Designing a nanobody against an NtrC family response regulator

The target is a DNA-binding NtrC family response regulator from Edaphobacter lichenicola, possibly a single domain of it: MENPFETQPSIFVVDDEEEIAKMFAVVLQMNLFNAVPYFDPLAALEAAKISPPDYLLTDVMMPGLNGVELAMAVRAIAPECKMLIFSGQDSSGTMTKIANEQGYDFTLVLKPIHPTKMVELIRGL

The starting nanobody is: QVQLQESGGGLVQTGGSLRLSCKASGRTSSIDIMAWSRQAPGKQREFVASIRIGSGTTYYSGSVKGRFTVSRDNAKETVYLQMNDLKPEDSAVYYCAAFEFESRRGGADVIYYWGRGTQVTVSS

Co-folded model of the target and the binder:
């Protein structure tokens, strides 16, 4: 029997740099989110098919599947999942802008980002 | 399987200093990161600082950067929070946490433990 009163939002934190994904997960857990780090965007996508998160936080530039492609794929299977996309420069923001011109509504967050600012942005969604 | 015990809280005047300690006991060998958070009455719990146990790498919230220092003594399995230049808005219950990561394909499961907290009160 599941606990109907547990309300911690579920977050996937996706970054191929493992230490970054782990650090963001720690900060989010300390702010009472149920955050899980992923280092491979394909593993995050497979996990989302099984148990979709409430939030997806993803870096853009990753091998295999970039963060914008990941967000599109997760939106298709979890339409209420909220997306924050971290880019390192305006060229990464161009990918997000192009997706949003196609009807997606992804929140772009420019790097470097302080994790406490990230928490404020999540709470504002 | 990990127990955390905070100590060092108390009453201090504005501008003063306190040093908090968090001792980890039990099956501590897999702890990757230890961290501090705080919660003031009527406010949400907020991250304060963290330290990676293996490397000593630290991270701070913007509100405490430059005033607080987190450090470790791995031989004693203890993490410290040195709080300098304290302000009334630093008054809170301070909680220690420890984090383990269990590897799985493409990611990790997060296992964490919380301490019971220690009160810090900064008076004017």
């Amino acid at each position: 029997m599941e606990n109907p009163f547990e309300t911690q939002p579920s977050i996937f934190v996706v970054d191929d740099e493992e230490e970054i994904a782990k650090m963001f997960a720690v900060v989010l857990q300390m702010n009472l989110f149920n955050a899980v780090p992923y280092f491979d965007p394909l593993a995050a996508l497979e996990a989302a098919k099984i148990s979709p998160p409430d939030y997806l936080l993803t870096d853009v530039m990753m091998p295999g599947l970039n963060g914008v492609e990941l967000a599109m794929a997760v939106r298709a299977i979890a339409p209420e999942c909220k997306m924050l996309i971290f880019s390192g420069q305006d060229s990464s923001g161009t990918m997000t802008k192009i997706a949003n011109e196609q009807g997606y509504d992804f929140t772009l967050v420019l790097k470097p980002i302080h994790p406490t600012k990230m928490v404020e942005l999540i709470r504002g969604l | 399987q990990v127990q955390l015990q905070e100590s060092g809280g108390g009453l201090v005047q504005t501008g003063g200093s306190l040093r908090l300690s968090c001792k980890a006991s039990g099956r501590t060998s897999s702890i990757d990161i230890m961290a501090w958070s705080r919660q003031a009455p009527g406010k949400q719990r907020e991250f304060v600082a963290s330290i990676r146990i293996g490397s000593g790498t630290t991270y701070y919230s913007g509100s405490v950067k430059g005033r607080f220092t987190v450090s470790r003594d791995n031989a004693k399995e203890t993490v410290y929070l040195q709080m300098n230049d304290l302000k009334p808005e630093d008054s809170a219950v301070y909680y220690c946490a420890a984090f383990e990561f269990e590897s799985r394909r493409g990611g990790a499961d997060v296992i964490y433990y919380w301490g019971r907290g220690t009160q810090v009160t900064v008076s004017s």

The site combines a target helix bearing E19, K22, M23, V26, Q29 and M30 with a neighbouring strand and loop at P37 to D40. The nanobody meets the helix with its CDR loops and framework, while the CDR3 backbone hydrogen-bonds along the strand and loop. Numbering is sequential along each chain and follows no antibody scheme. All structures and outcomes here are computed predictions, with no binding measured.

Problem 1. The starting nanobody is the first parent. What does Y59V in its CDR2 do?

Solution. Y59V is predicted to improve binding. The tyrosine lies against target M23 and P115, whereas the smaller valine touches only M23. These contacts do not explain the gain. This design becomes the parent.

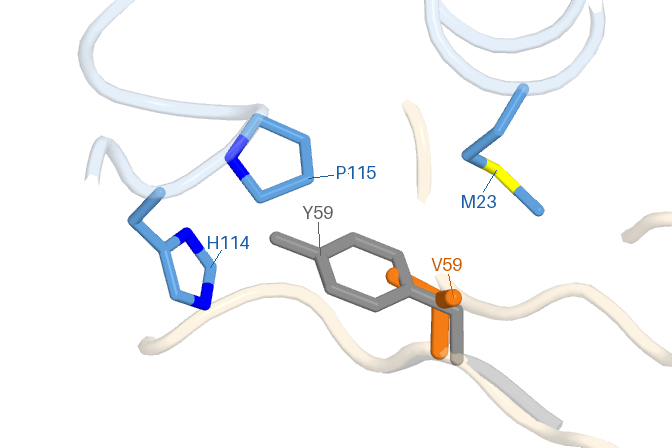
Y59V beside target M23, H114 and P115, with the old side chain gray, the new one orange and the target's residues blue. Only one of the repeated predictions is pictured each time, with dashes for its possible hydrogen bonds; the text counts only contacts that most of the models share.

Problem 2. How does V110I in CDR3 compare with the parent?

Solution. Predicted affinity decreases. Isoleucine keeps valine's contacts with target Q29 and P37 and also reaches A25, while binder I33 gains target M23. The extra methyl group may fit awkwardly, but the contacts show no clear cause. V110 stays.

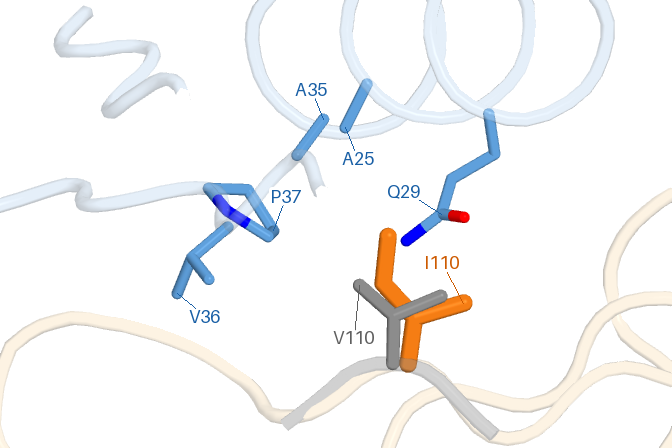
V110I with target A25, Q29 and P37.

Problem 3. What follows from A35R in CDR1?

Solution. The change is predicted to impair binding severely. Alanine sits against target M30, as do binder S37, F47, A97, F99 and W114. With arginine, the nanobody cannot be placed reliably. Presumably a long, charged side chain does not fit this crowded, largely nonpolar pocket, and the change is dropped.

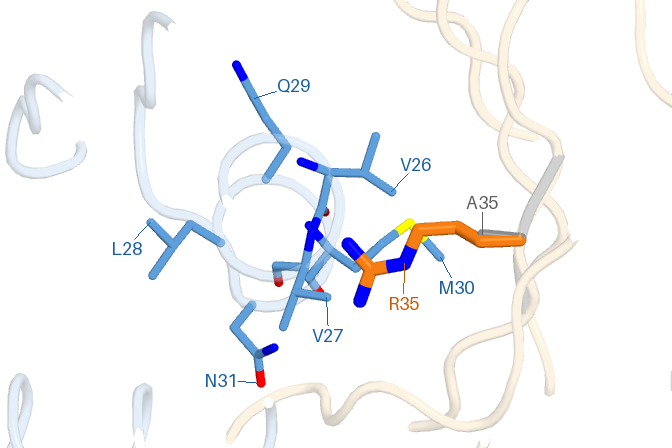
A35R laid onto the parent's pose, with target V26 through N31.

Problem 4. CDR3 receives F101H. How does the design fare?

Solution. Predicted affinity decreases sharply. Phenylalanine spans target K22, V26 and P37, bridging helix and strand. Histidine retains only K22, and binder Y112 loses target Q29. The smaller, more polar ring probably covers this hydrophobic patch poorly. The parent stands.

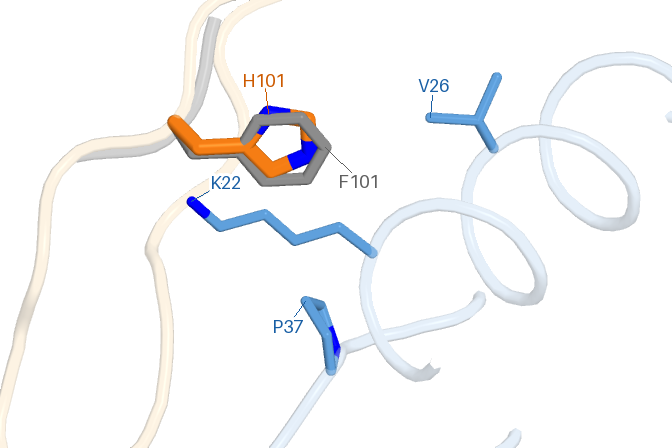
F101H with target K22, V26 and P37.

Problem 5. What is the effect of R52Y in CDR2?

Solution. R52Y is predicted to impair binding. Arginine forms a salt bridge with target E19; tyrosine instead hydrogen-bonds to the E19 backbone and rests against E19 and M23. Binder I33 gains target M23, but binder R45 and V110 lose target L32 and Q29, respectively. Losing the charge pair may contribute, as may those more distant losses. R52 is kept.

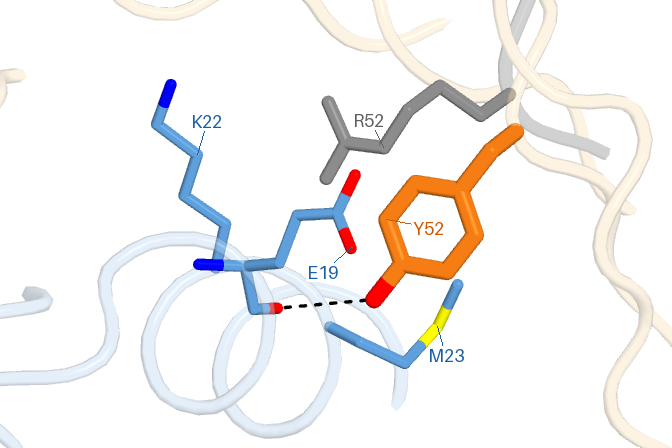
R52Y with target E19, K22 and M23.

Problem 6. What happens with F101Q in CDR3?

Solution. There is a large decrease in predicted affinity, and no dependable binding geometry emerges. Glutamine is polar and flexible, so it plausibly cannot replace the ring's nonpolar contact with target V26, P37 and the K22 side chain. The parent retains F101.

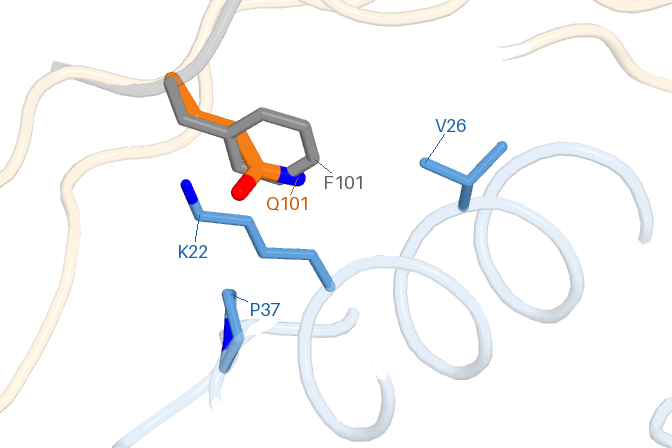
F101Q near target K22, V26 and P37.

Problem 7. How does G107Y in CDR3 affect the design?

Solution. Predicted affinity increases. Glycine only grazes target P37, Y38 and F39, while tyrosine settles against Y38. The flanking binder residues G106 and A108 hydrogen-bond to the target backbone, so the ring likely adds buried surface where the loop is already held in place. The parent now carries Y59V/G107Y.

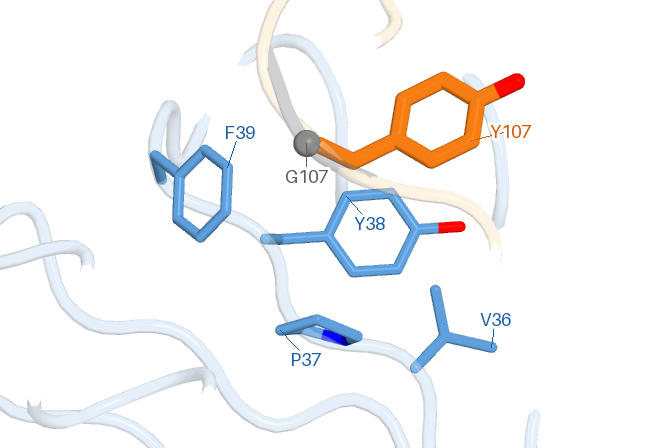
G107Y with target V36, P37, Y38 and F39.

Problem 8. On this parent, what does V110I do?

Solution. It is again predicted to impair binding. Valine here touches target P37, and isoleucine adds A25 and Q29. However, binder F99 loses Q29 and binder R45 loses target L32. The larger side chain may gain its contacts at the expense of the overall fit. Valine remains.

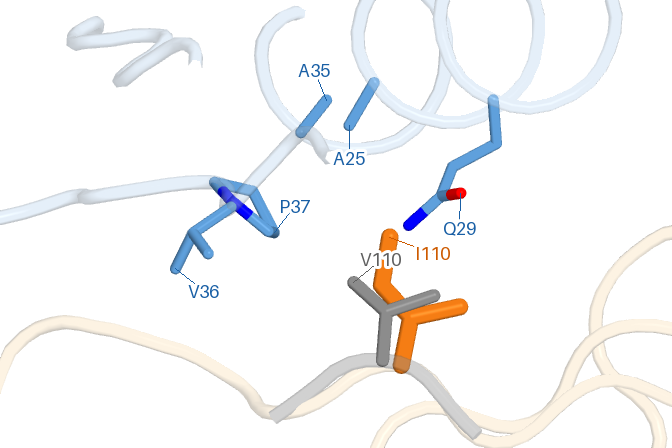
V110I in the Y59V/G107Y parent, with target A25, Q29 and P37.

Problem 9. What results from R52H in CDR2?

Solution. Predicted affinity is about the same. In this parent, arginine touches target E19 without a salt bridge, and histidine touches both E19 and M23. Binder S55 gains a hydrogen bond to E19, and binder I33 gains target K22 and M23. Meanwhile, binder Q44 and Y60 lose hydrogen bonds to target R123 and H114, and binder R45 leaves target L32. Gains and losses appear to cancel, and the parent is unchanged.

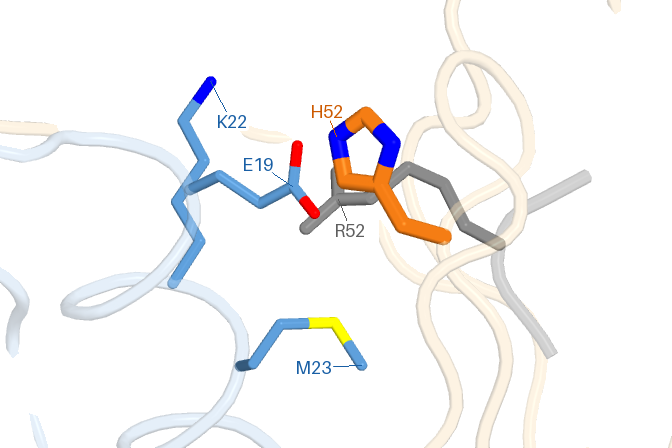
R52H with target E19, K22 and M23.

Problem 10. Consider Y112V, late in CDR3. What is its effect?

Solution. This change is predicted to improve binding. Tyrosine only brushes target Q29, and valine makes no lasting contact with the target. Elsewhere, binder F47 gains a backbone hydrogen bond to target N31 and contact with T116, while binder W114 reaches target L32. The benefit may be indirect, with the smaller side chain letting the framework settle closer. Y112V joins the parent.

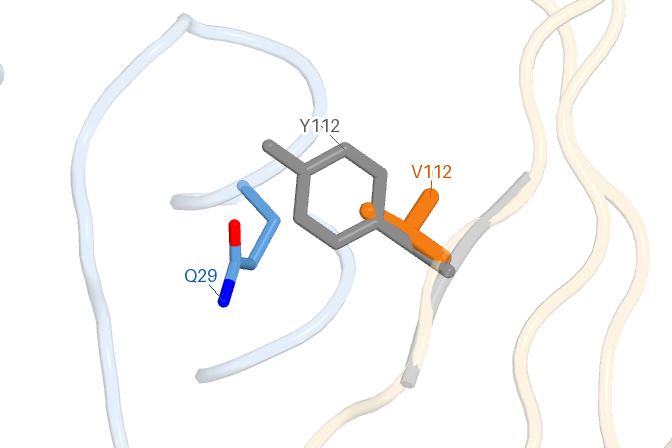
Y112V with target Q29.

Problem 11. V59Y restores the starting CDR2 residue. How does it compare?

Solution. Predicted binding is essentially unchanged. Either residue lies against target M23. Binder F47 trades target T116 for P115, and binder Y60 loses its backbone hydrogen bond to target H114. Valine's earlier advantage therefore seems to depend on the surrounding sequence. V59 stays.

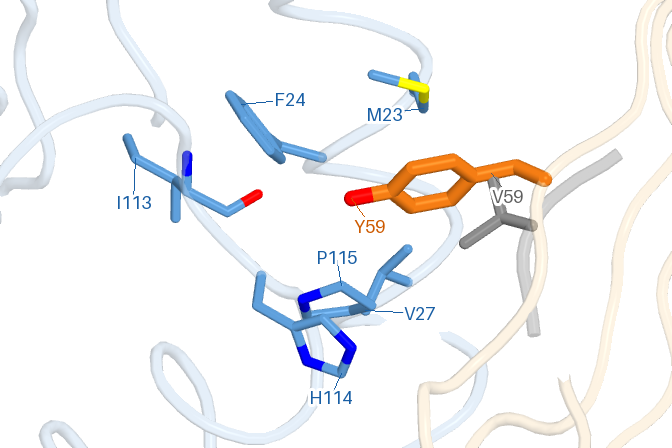
V59Y with target M23, V27, H114 and P115.

Problem 12. What does F101L do in CDR3?

Solution. It leaves predicted affinity about level. Leucine keeps target K22 and V26 but gives up P37, and binder S103 gains a hydrogen bond to K22. Set beside histidine and glutamine, this suggests that hydrophobic bulk matters more than aromaticity. The parent keeps phenylalanine.

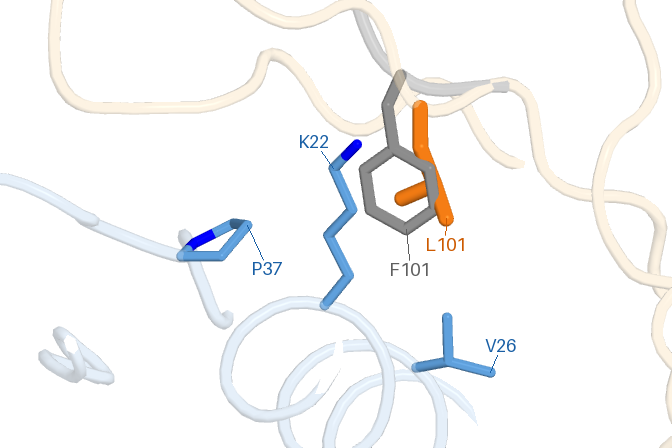
F101L with target K22, V26 and P37.

Problem 13. How does a design with A35M in CDR1 fare?

Solution. Predicted affinity decreases steeply. Alanine fits against target M30, but methionine yields no trustworthy model of the complex. Since uncharged methionine fares as poorly as arginine, size is the likely shared difficulty. The change is discarded.

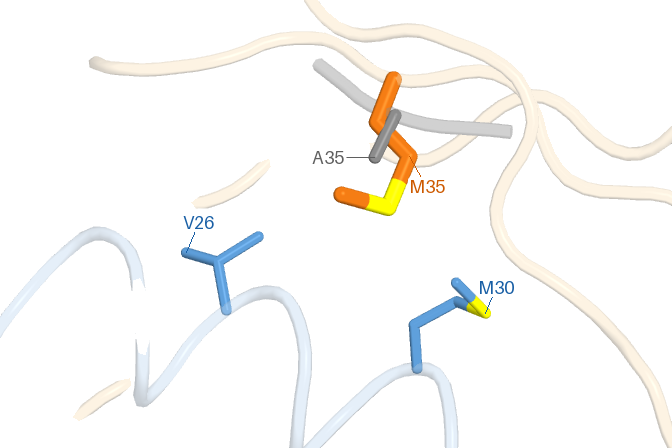
A35M with target V26 and M30.

Problem 14. What follows from F101G in CDR3?

Solution. F101G is predicted to impair binding greatly. Glycine maintains none of the contacts with target K22, V26 and P37, and binder S37 loses target M30. Removing the side chain probably uncovers the hydrophobic patch and may loosen the loop. The parent is retained.

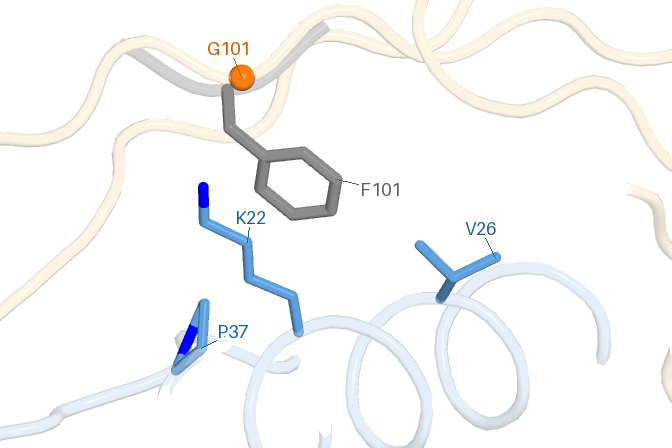
F101G with target K22, V26 and P37.

Problem 15. What is the effect of A97P at the base of CDR3?

Solution. Predicted affinity decreases by a wide margin. Proline touches target M30 as alanine does, but binder S37 loses M30 and binder Q44 loses its hydrogen bond and packing with target R123. New contacts do not compensate: a salt bridge from binder D32 to target K22, binder I33 against target M23, and a hydrogen bond from binder R52 to the target E19 backbone. Proline lacks a backbone NH and may distort the strand leading into CDR3. A97 stays.

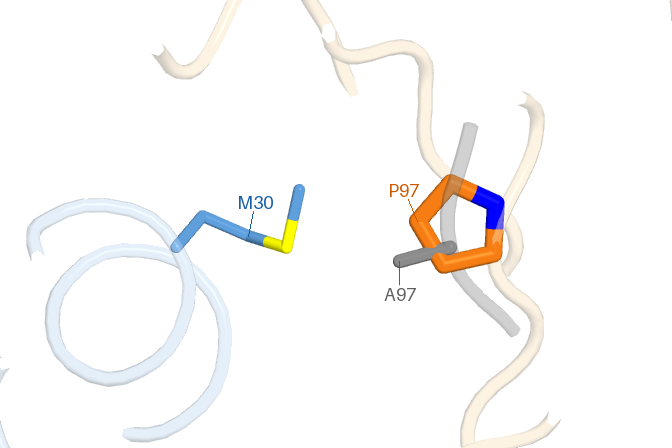
A97P with target M30.

The best design overall carries Y59V/G107Y/Y112V. Its interface is modelled with confidence, and it is predicted to bind far better than the starting nanobody: QVQLQESGGGLVQTGGSLRLSCKASGRTSSIDIMAWSRQAPGKQREFVASIRIGSGTTVYSGSVKGRFTVSRDNAKETVYLQMNDLKPEDSAVYYCAAFEFESRRGYADVIVYWGRGTQVTVSS

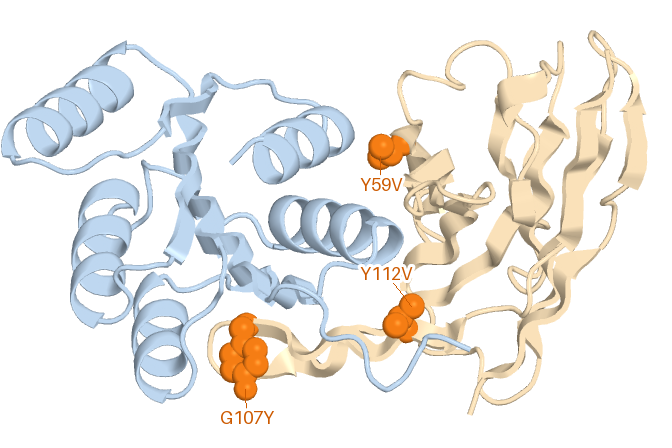
The final complex, with the target pale blue, the binder pale orange and the Y59V/G107Y/Y112V side chains as orange spheres.

The predictions favor a binder that encloses target M30 with A35, S37, F47, A97, F99 and W114, keeping alanine at 35 and 97. Binder position 101 needs a sizeable hydrophobic side chain, phenylalanine or leucine, over target K22 and V26. Along the target strand, they favor backbone pairing through binder G106 and A108, with tyrosine at 107 against target Y38. Valine suits binder positions 110 and 112. Position 59 accepts valine or tyrosine in the final setting, and position 52 accepts arginine or histidine opposite target E19.

The binder changes predicted to be worth avoiding are long side chains at 35, proline at 97, polar residues or glycine at 101, tyrosine at 52 and isoleucine at 110, even where they add contacts.